Mutating a minibinder against ribosomal protein uL18

The target is the bacterial large ribosomal subunit protein uL18.

Target sequence: MNDKKQSRLRRARKARSSMRRKGVSRLCVFRTPRHIYAQIIQPTEAGDRVVASASTLDESLRGQGATGNAQAAERVGTLLAERGKQAGVTQVAFDRSGFKYHGRVKALADAARAGGLEF

Starting binder, 70 residues: DREADRMIRELRRLVAEAPEAEKEFFRTNLRLAKAIAREVRRDPGLRATLRRFYRSVRRSLRTTIREARQ

Predicted complex (target, then binder):
């Protein structure tokens, strides 16, 4: 647990710093055993701003089954893409926040890409 | 969990300072932070995840408040 946490934190810091230097919006993913959460963060001169978010706790996704599986992650990714486009963002850099790119994280990313986000 | 409680209190304080047009968006993010904080009670290893989420929302709130003052 602690070793995996430390490795995840180190990977997240490195990836996040690189994305900020490019000045591009970020799609950040956070997951727990029960839920997955995602944000689109847009850099501005005043600082970073969350312009869209989605999670398995959203009312539009509630009651659609289990929240800790790949299908739920797909639904979150689709919803985030819709909200991101409504906020005027289509190009993002994927920030997996140190989580490995497979399972629910990959499912969310694939659905977001299918929904029209470019990364 | 004192750290999780402190993070939630700070977000609540910042949401109160946010422009009215932005408050509901940030209240949704506050609810998400609370949900993650609840999971930390079951798995303290998730505190780092909560902290990253909290910092992201806090940064956005501070940016939004700063922009509203201009």
């Amino acid at each position: 647990m602690n070793d995996k946490k430390q490795s995840r934190l180190r990977r997240a810091r490195k990836a996040r710093s690189s994305m900020r230097r490019k000045g591009v919006s970020r799609l950040c993913v956070f997951r727990t055993p029960r839920h997955i959460y995602a944000q689109i963060i847009q850099p501005t001169e005043a600082g970073d701003r969350v312009v869209a978010s989605a999670s398995t706790l959203d009312e539009s996704l509630r009651g659609q089954g289990a929240t800790g599986n790949a299908q739920a992650a797909e639904r979150v990714g689709t919803l985030l893409a819709e909200r991101g486009k409504q906020a005027g963002v289509t190009q993002v850099a994927f920030d997996r926040s140190g989580f490995k790119y497979h399972g629910r994280v990959k499912a969310l990313a694939d659905a977001a890409r299918a929904g029209g986000l470019e990364f | 969990d004192r750290e999780a409680d402190r993070m939630i209190r700070e977000l609540r304080r910042l949401v109160a300072e946010a422009p009215e047009a932005e408050k509901e968006f940030f209240r949704t993010n506050l609810r998400l932070a609370k949900a993650i904080a609840r999971e930390v009670r079951r798995d303290p290893g998730l505190r780092a995840t909560l902290r990253r989420f909290y910092r992201s929302v806090r940064r956005s709130l501070r940016t939004t408040i700063r922009e509203a003052r201009q």

All structures and binding outcomes here are computational predictions, not experimental measurements.

Mutant 1. The binder is altered by Phe25 to Leu, Asn29 to Leu and Glu39 to Asp, all in helix 2. Its predicted grip is thereby loosened, and the starting design stays the current lead. There, Phe25 rests on target Val50, Val51 and Ala52, Asn29 makes little contact, and Glu39 hydrogen-bonds to target Thr32 and Tyr37. The shorter Asp may not reach these partners, but the mutant has no reliable pose to inspect.

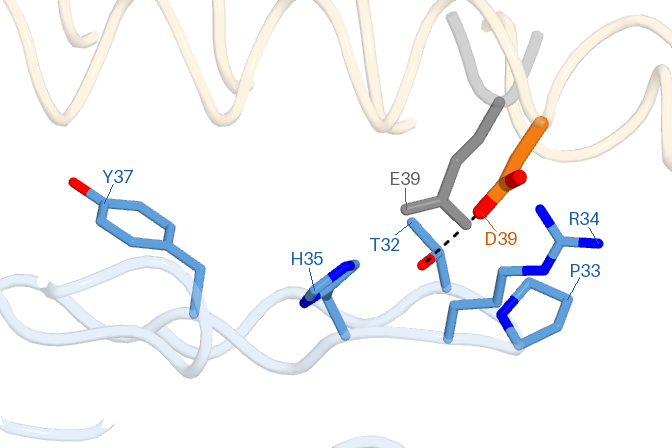
Glu39 to Asp near target Thr32, Arg34 and Tyr37, with the old side chain gray, the new one orange and target residues blue. Only one of the repeated predictions is pictured each time, with dashes for its possible hydrogen bonds; the text follows the consensus of the predictions, so the two can differ.

Mutant 2. With Ile36 to Val, Gly45 to Asn and Glu67 to His introduced, predicted affinity falls below the current lead's, and the pose becomes uncertain. Ile36 normally lies against target Tyr37, while Gly45 has no lasting contact. Glu67, late in helix 3, hydrogen-bonds to target Thr44 and forms a salt bridge with target Arg49. A mostly neutral His would likely forfeit that bridge.

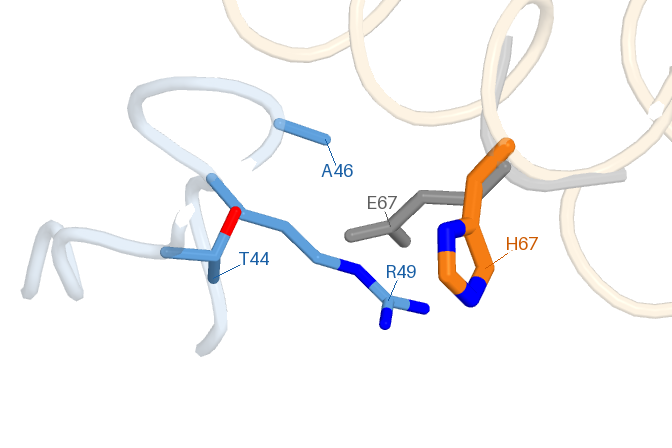
Glu67 to His, overlaid on the earlier pose, near target Thr44, Ala46 and Arg49.

Mutant 3. Introducing Ser60 to Tyr and Arg66 to Ile into helix 3 decreases predicted affinity and leaves no dependable pose. In the current lead, Ser60 sits against target Arg49 and Val50, and hydrogen-bonds to the latter's backbone. Arg66 bonds to the backbone of target Ala46. Tyr may be too bulky for the serine's place, and the Ile side chain cannot donate a hydrogen bond.

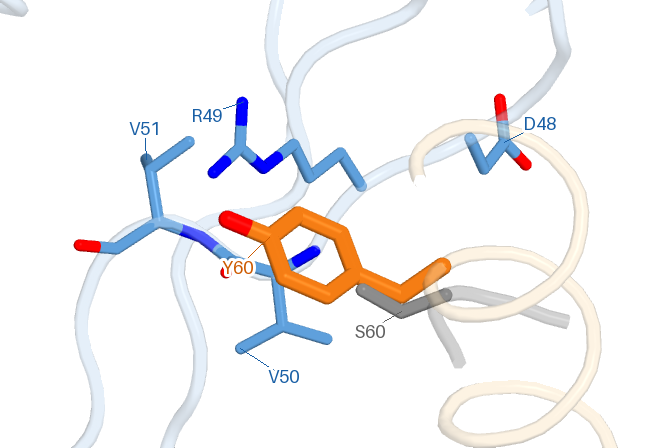
Ser60 to Tyr, overlaid on the earlier pose, beside target Asp48, Arg49, Val50 and Val51.

Mutant 4. This binder carries Lys23 to Arg and Thr49 to Gln, and is predicted to underperform the current lead. Lys23 has no regular partner on the target, whereas Thr49 in helix 3 leans on target Phe30. A longer, polar Gln may fit poorly beside that ring, though the mutant's placement is too uncertain to tell.

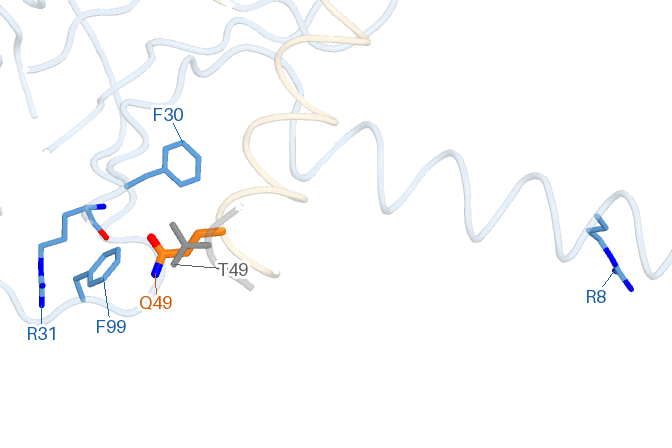
Thr49 to Gln near target Phe30, Arg31 and Phe99.

Mutant 5. In the variant with Leu32 to Thr and Thr49 to Ala, the predicted hold is about unchanged, and the current lead stays. Leu32 in helix 2 covers target Tyr37, Ser55 and Leu57, while Thr keeps only Tyr37. Ala49 just grazes target Phe30, and hydrogen bonds from binder Thr63 and Glu67 also go. The contacts do not explain why these losses cost so little.

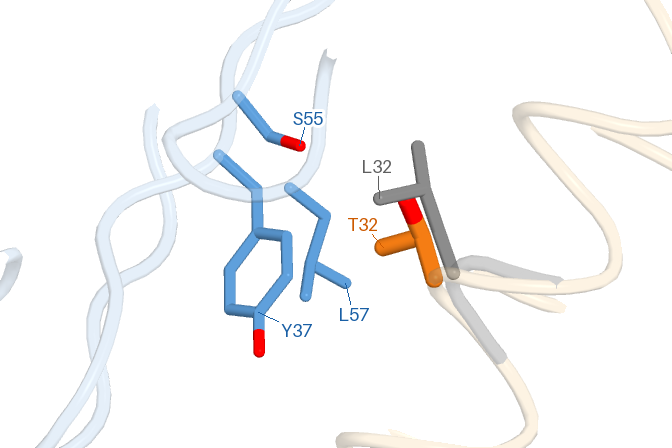
Leu32 to Thr near target Tyr37, Ser55 and Leu57.

Mutant 6. The binder is altered by Thr63 to Tyr and Glu67 to Trp. Its predicted grip is thereby weaker than the current lead's, with no trustworthy pose. Thr63 normally nestles against the target loop at Ala46 and Gly47, hydrogen-bonding to the backbone of target Ala46 and Asp48. Large rings could crowd this loop, and Trp lacks the charge that pairs Glu67 with target Arg49.

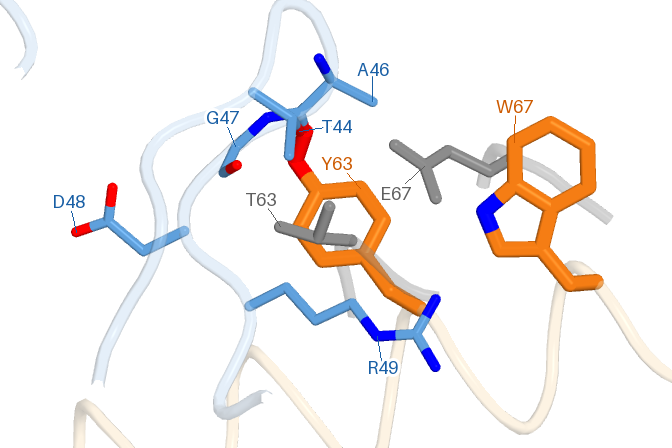
Thr63 to Tyr and Glu67 to Trp near target Thr44, Ala46, Gly47, Asp48 and Arg49.

Mutant 7. With Ala48 to Asn and Ser60 to Tyr introduced, predicted affinity falls far below the current lead's, and the binder cannot be placed reliably. Binder Ala48 has no persistent target contact to lose. Suspicion therefore falls on Tyr60, shared with mutant 3, which replaces a small side chain fitted against target Arg49 and Val50.

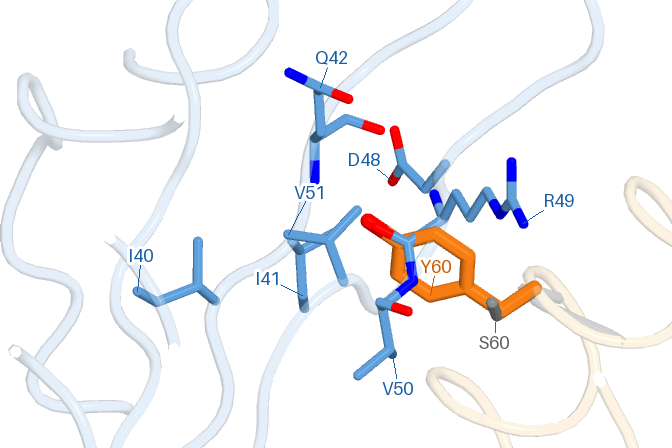
Ser60 to Tyr, overlaid on the earlier pose, near target Ile41, Asp48, Arg49 and Val50.

Mutant 8. Introducing Arg52 to Val and Thr64 to Val into helix 3 increases predicted affinity, and this mutant becomes the current lead. Arg52 only brushes target Phe30, Ser97 and Phe99, whereas Val52 settles against Phe30. Val64 likewise turns a glancing contact with target Arg49 into real packing, plausibly because a methyl suits arginine's hydrocarbon stem better than a hydroxyl does. Either could outweigh the lost hydrogen bond from binder Glu67 to target Thr44.

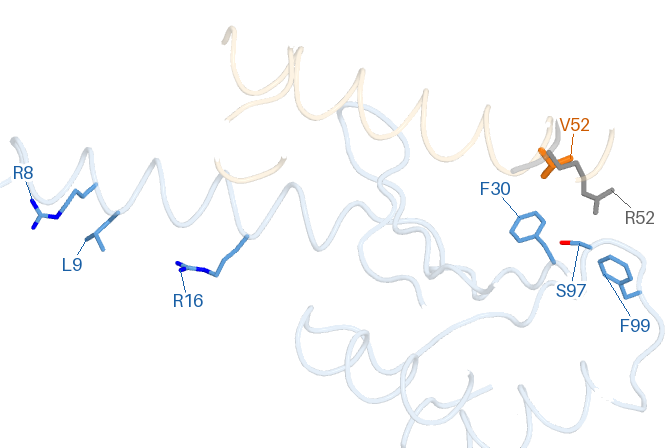
Arg52 to Val near target Phe30, Ser97 and Phe99.

Mutant 9. This binder carries Leu32 to Gln and Leu46 to Asp, and is predicted to outperform the current lead by a wide margin, so it takes over. Gln32 keeps the leucine's contacts with target Tyr37, Ser55 and Leu57 and adds a hydrogen bond to Ser55. Asp46 largely gives up the leucine's packing against target Thr32 and Pro33. Meanwhile, binder Glu39 gains a hydrogen bond to the backbone of target Arg34, and binder Arg42 settles against that residue. The added polar bonding may explain the gain, though neither mutation is tested alone.

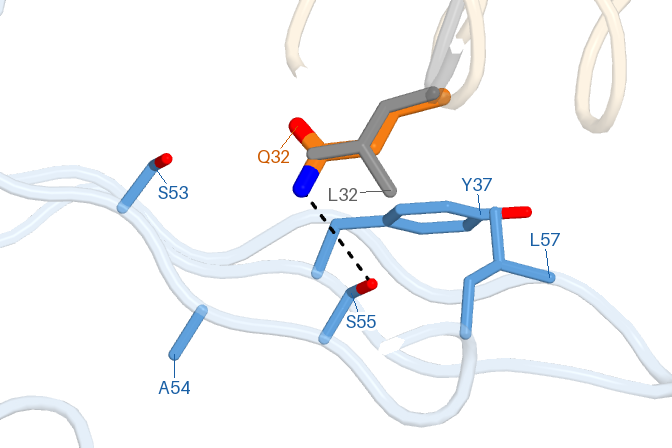
Leu32 to Gln near target Tyr37, Ser55 and Leu57.

Mutant 10. In the variant with Asn29 to Ser, Gln32 to Thr and Val64 to Thr, the predicted hold is much weaker than the current lead's. Ser29 loses a faint contact with target Ser53, binder Thr32 retains only target Tyr37, and Thr64 hardly reaches target Arg49. Binder Glu39 gains a salt bridge with target Arg34 but loses its hydrogen bonds. Thr at position 32 is tolerated in mutant 5, so any cost here may reflect losing what Gln added.

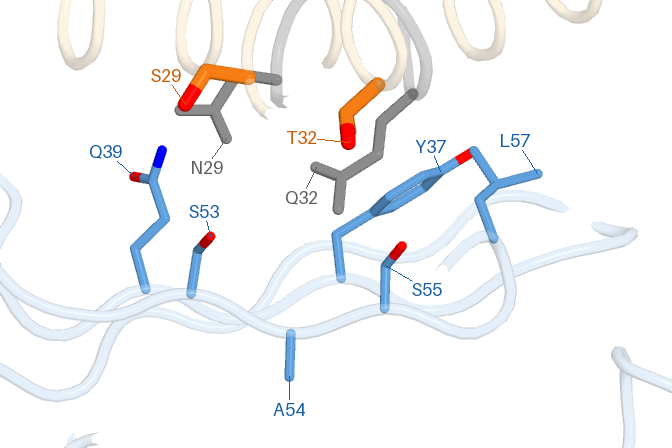
Gln32 to Thr and Asn29 to Ser near target Tyr37, Gln39, Ser53, Ser55 and Leu57.

Mutant 11. The binder is altered by Ile36 to Val and Arg42 to Tyr, both in helix 2. Its predicted grip is thereby loosened sharply relative to the current lead. The shorter Val36 keeps target Tyr37 but no longer reaches target Thr32. Tyr42 removes a positive charge near target Arg34, yet also loses the packing there, and binder Glu39 loses its backbone hydrogen bond. Fit around this loop seems to matter more than relieving the repulsion.

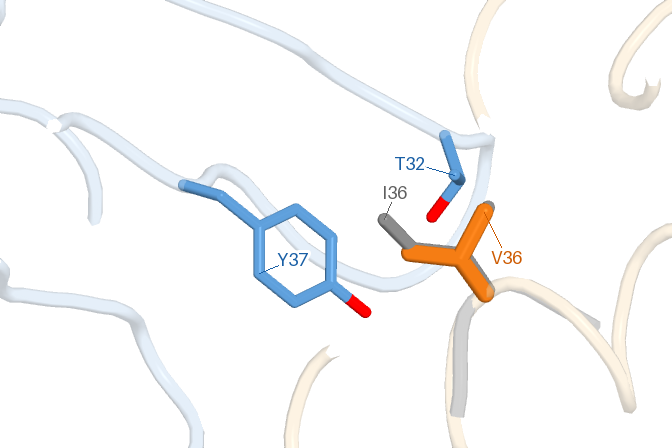
Ile36 to Val near target Thr32 and Tyr37.

Mutant 12. With Arg42 to Lys and Phe53 to Tyr introduced, predicted affinity falls steeply from the current lead's. Lys42 keeps a positive charge near target Arg34 without packing against it. Tyr53 in helix 3 meets target Phe30 and Gln39, just as Phe does. Elsewhere, binder Ile36 and Glu39 lose their hold on target Thr32, so these conservative changes may subtly unseat helix 2.

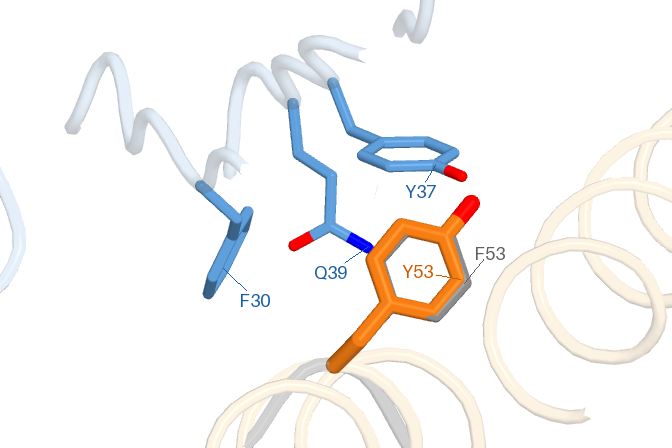
Phe53 to Tyr, with the old binder overlaid on the new pose, near target Phe30, Tyr37 and Gln39.

Mutant 13. Introducing Glu22 to His and Ile36 to Met leaves predicted affinity about unchanged, and the current lead stays. His22 gives up the glutamate's salt bridge with target Arg49. Met36 keeps target Tyr37 and trades target Thr32 for Phe30. Either that bridge is dispensable, or the long, flexible Met makes up for it by reaching another aromatic ring.

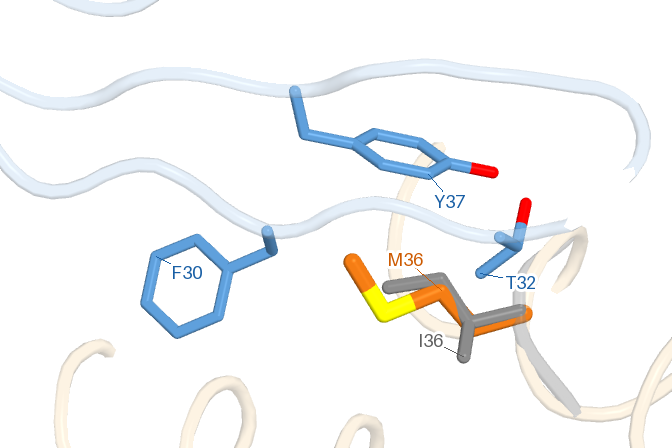
Ile36 to Met, with the old binder overlaid on the new pose, near target Phe30, Thr32 and Tyr37.

Mutant 14. This binder carries Glu39 to Lys, Phe53 to His and Glu67 to Arg, and is predicted to fall far short of the current lead. No convincing pose emerges. The glutamates normally lie by target Arg34 and Arg49, so reversing their charges probably brings repulsion. His53 also offers target Phe30 a smaller, more polar ring.

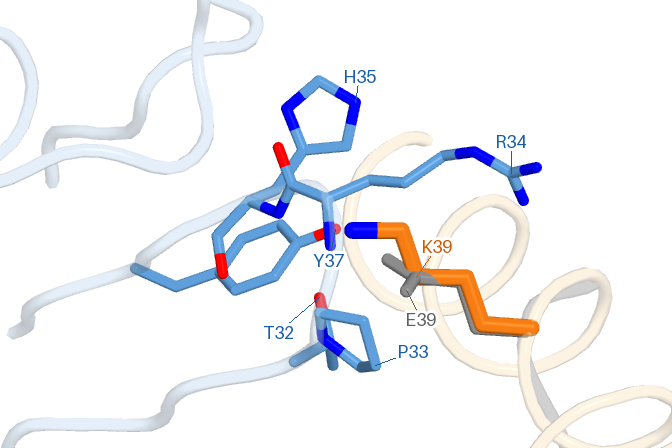
Glu39 to Lys, overlaid on the earlier pose, near target Thr32, Arg34 and Tyr37.

Mutant 15. In the variant with Glu39 to Asn and Phe53 to Val, the predicted hold is far weaker than the current lead's. Asn39 only grazes target His35, losing the glutamate's hydrogen bonds to target Thr32 and Arg34. Val53 leaves target Phe30 and scarcely meets target Gln39. Both replacements appear too short, and a new hydrogen bond from binder Gln32 to target Asp58 does not compensate.

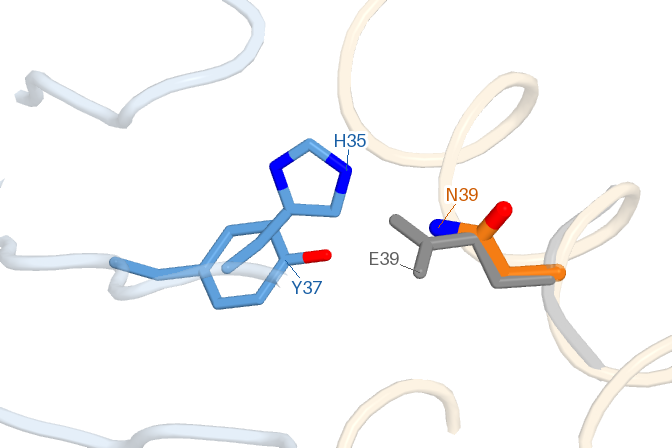
Glu39 to Asn, with the old binder overlaid on the new pose, near target His35 and Tyr37.

Mutant 16. The binder is altered by Glu39 to Arg and Thr63 to Ser. Its predicted grip is thereby loosened greatly against the current lead, and its position is unresolved. Arg39 would bring positive charge toward target Arg34 and could not accept hydrogen bonds as Glu does. Ser63 keeps a hydroxyl but drops a methyl that may help Thr fit against target Ala46 and Gly47.

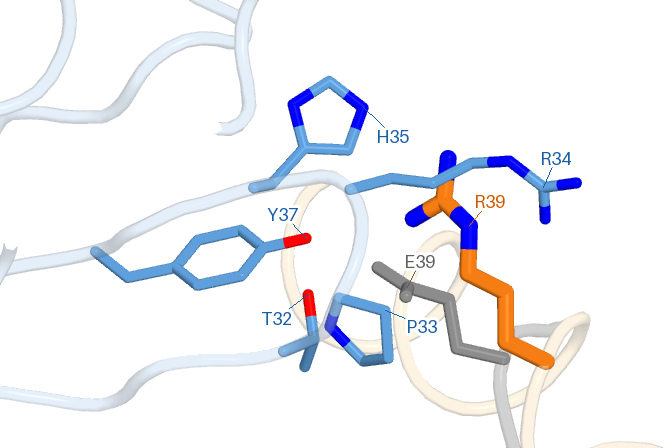
Glu39 to Arg, overlaid on the earlier pose, near target Thr32, Arg34 and Tyr37.

Mutant 17. With Phe25 to Leu, Asn29 to Leu and Val52 to Arg introduced, predicted affinity rises, and this mutant becomes the current lead. Leu25 keeps only target Val50 of the phenylalanine's partners, but Leu29 now lies against target Gln39 and Val50, where Asn did little. The restored Arg52 rests on target Phe30 and hydrogen-bonds to the backbone of target Val29. Binder Glu67 also regains its bond to target Thr44. The same leucines appear in mutant 1, which points to Asp39 as the problem there, although the background differs.

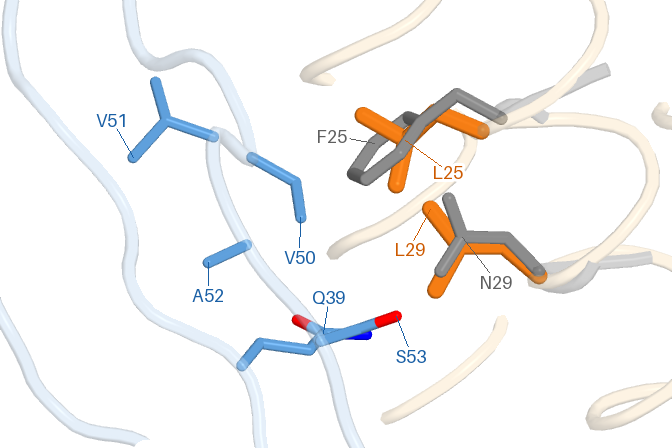
Phe25 to Leu and Asn29 to Leu near target Gln39, Val50, Val51, Ala52 and Ser53.

Mutant 18. Introducing Glu39 to Lys and Asp43 to Leu decreases predicted affinity greatly from the current lead's. Lys39 keeps none of the glutamate's contacts with target Thr32 and Arg34, and Leu43, in the loop between helices 2 and 3, loses a light touch on target Pro33. The pose shifts, and binder Arg42 leaves target Arg34. This again suggests that Glu39 anchors this end of the interface.

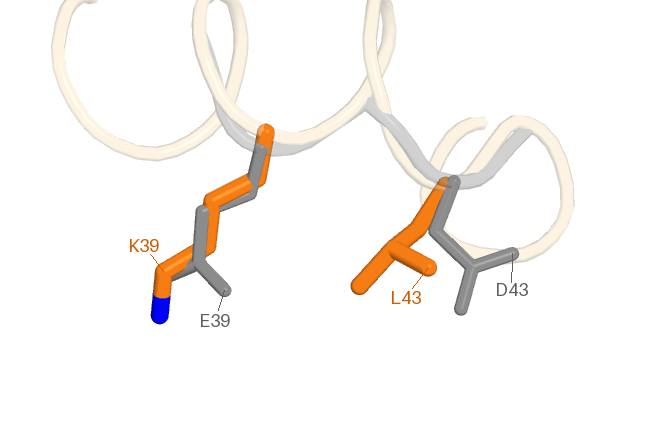
Glu39 to Lys and Asp43 to Leu, with the old binder overlaid on the new pose and no target residue near enough to draw.

Mutant 19. This binder carries Leu29 to Ser, Phe53 to Glu and Ser60 to Arg, and is predicted to underperform the current lead badly, with no credible pose. Ser29 would give up hydrophobic cover of target Val50, and Glu53 would put charge where Phe meets target Phe30 and Tyr37. Arg60, like Tyr before it, is probably too large, and would also face target Arg49.

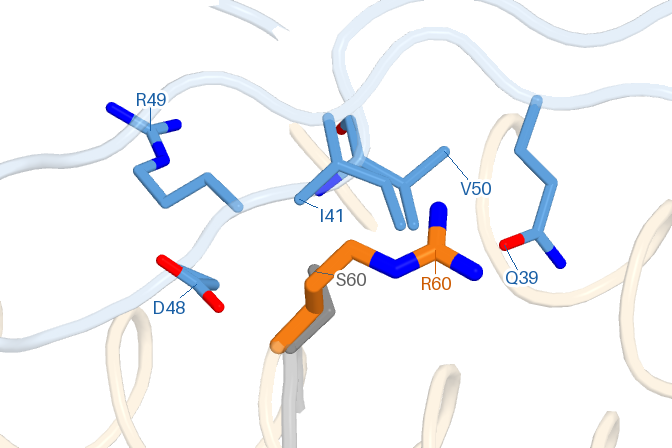
Ser60 to Arg, overlaid on the earlier pose, near target Gln39, Asp48, Arg49 and Val50.

The best design overall is mutant 17, with a confidently modelled interface and much stronger predicted binding than the start. It carries Phe25 to Leu, Asn29 to Leu, Leu32 to Gln, Leu46 to Asp and Thr64 to Val.

Final sequence: DREADRMIRELRRLVAEAPEAEKELFRTLLRQAKAIAREVRRDPGDRATLRRFYRSVRRSLRTVIREARQ

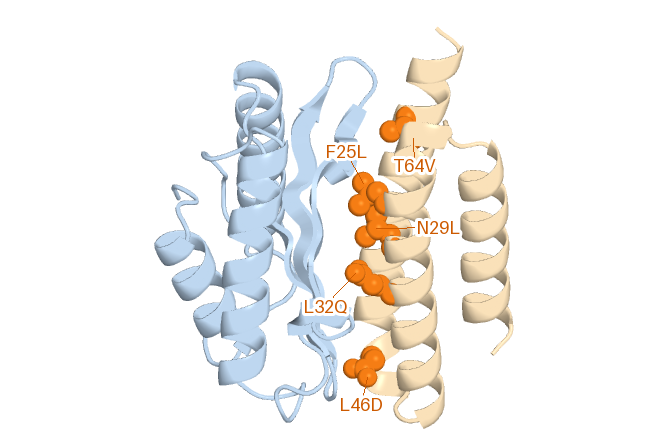
The final complex, with the target pale blue, the binder pale orange and the side chains that differ from the start as orange spheres.

The predictions favor a binder that lays helices 2 and 3 across the target's strands and bonds to the loops at either end. Because mutations come in groups, each preference is an inference. In the middle, they favor hydrophobic cover: Leu25 and Leu29 over target Val50, Ile or Met at position 36 on target Tyr37, and Phe53 on target Phe30 and Tyr37. Gln32 adds a hydrogen bond to target Ser55, and position 52 accepts Val or Arg against target Phe30.

At one end, the predictions favor Glu39, with its length and negative charge, bonding to target Thr32 and Arg34, flanked by binder Arg42 and Asp46. At the other, they favor small hydroxyl side chains, Ser60 and Thr63, against the target's backbone, with Val64 and Glu67 meeting target Arg49. They disfavor shortening Glu39 or Ile36, replacing Phe53, adding bulk at positions 60 and 63, and putting positive charge at positions 39 and 67.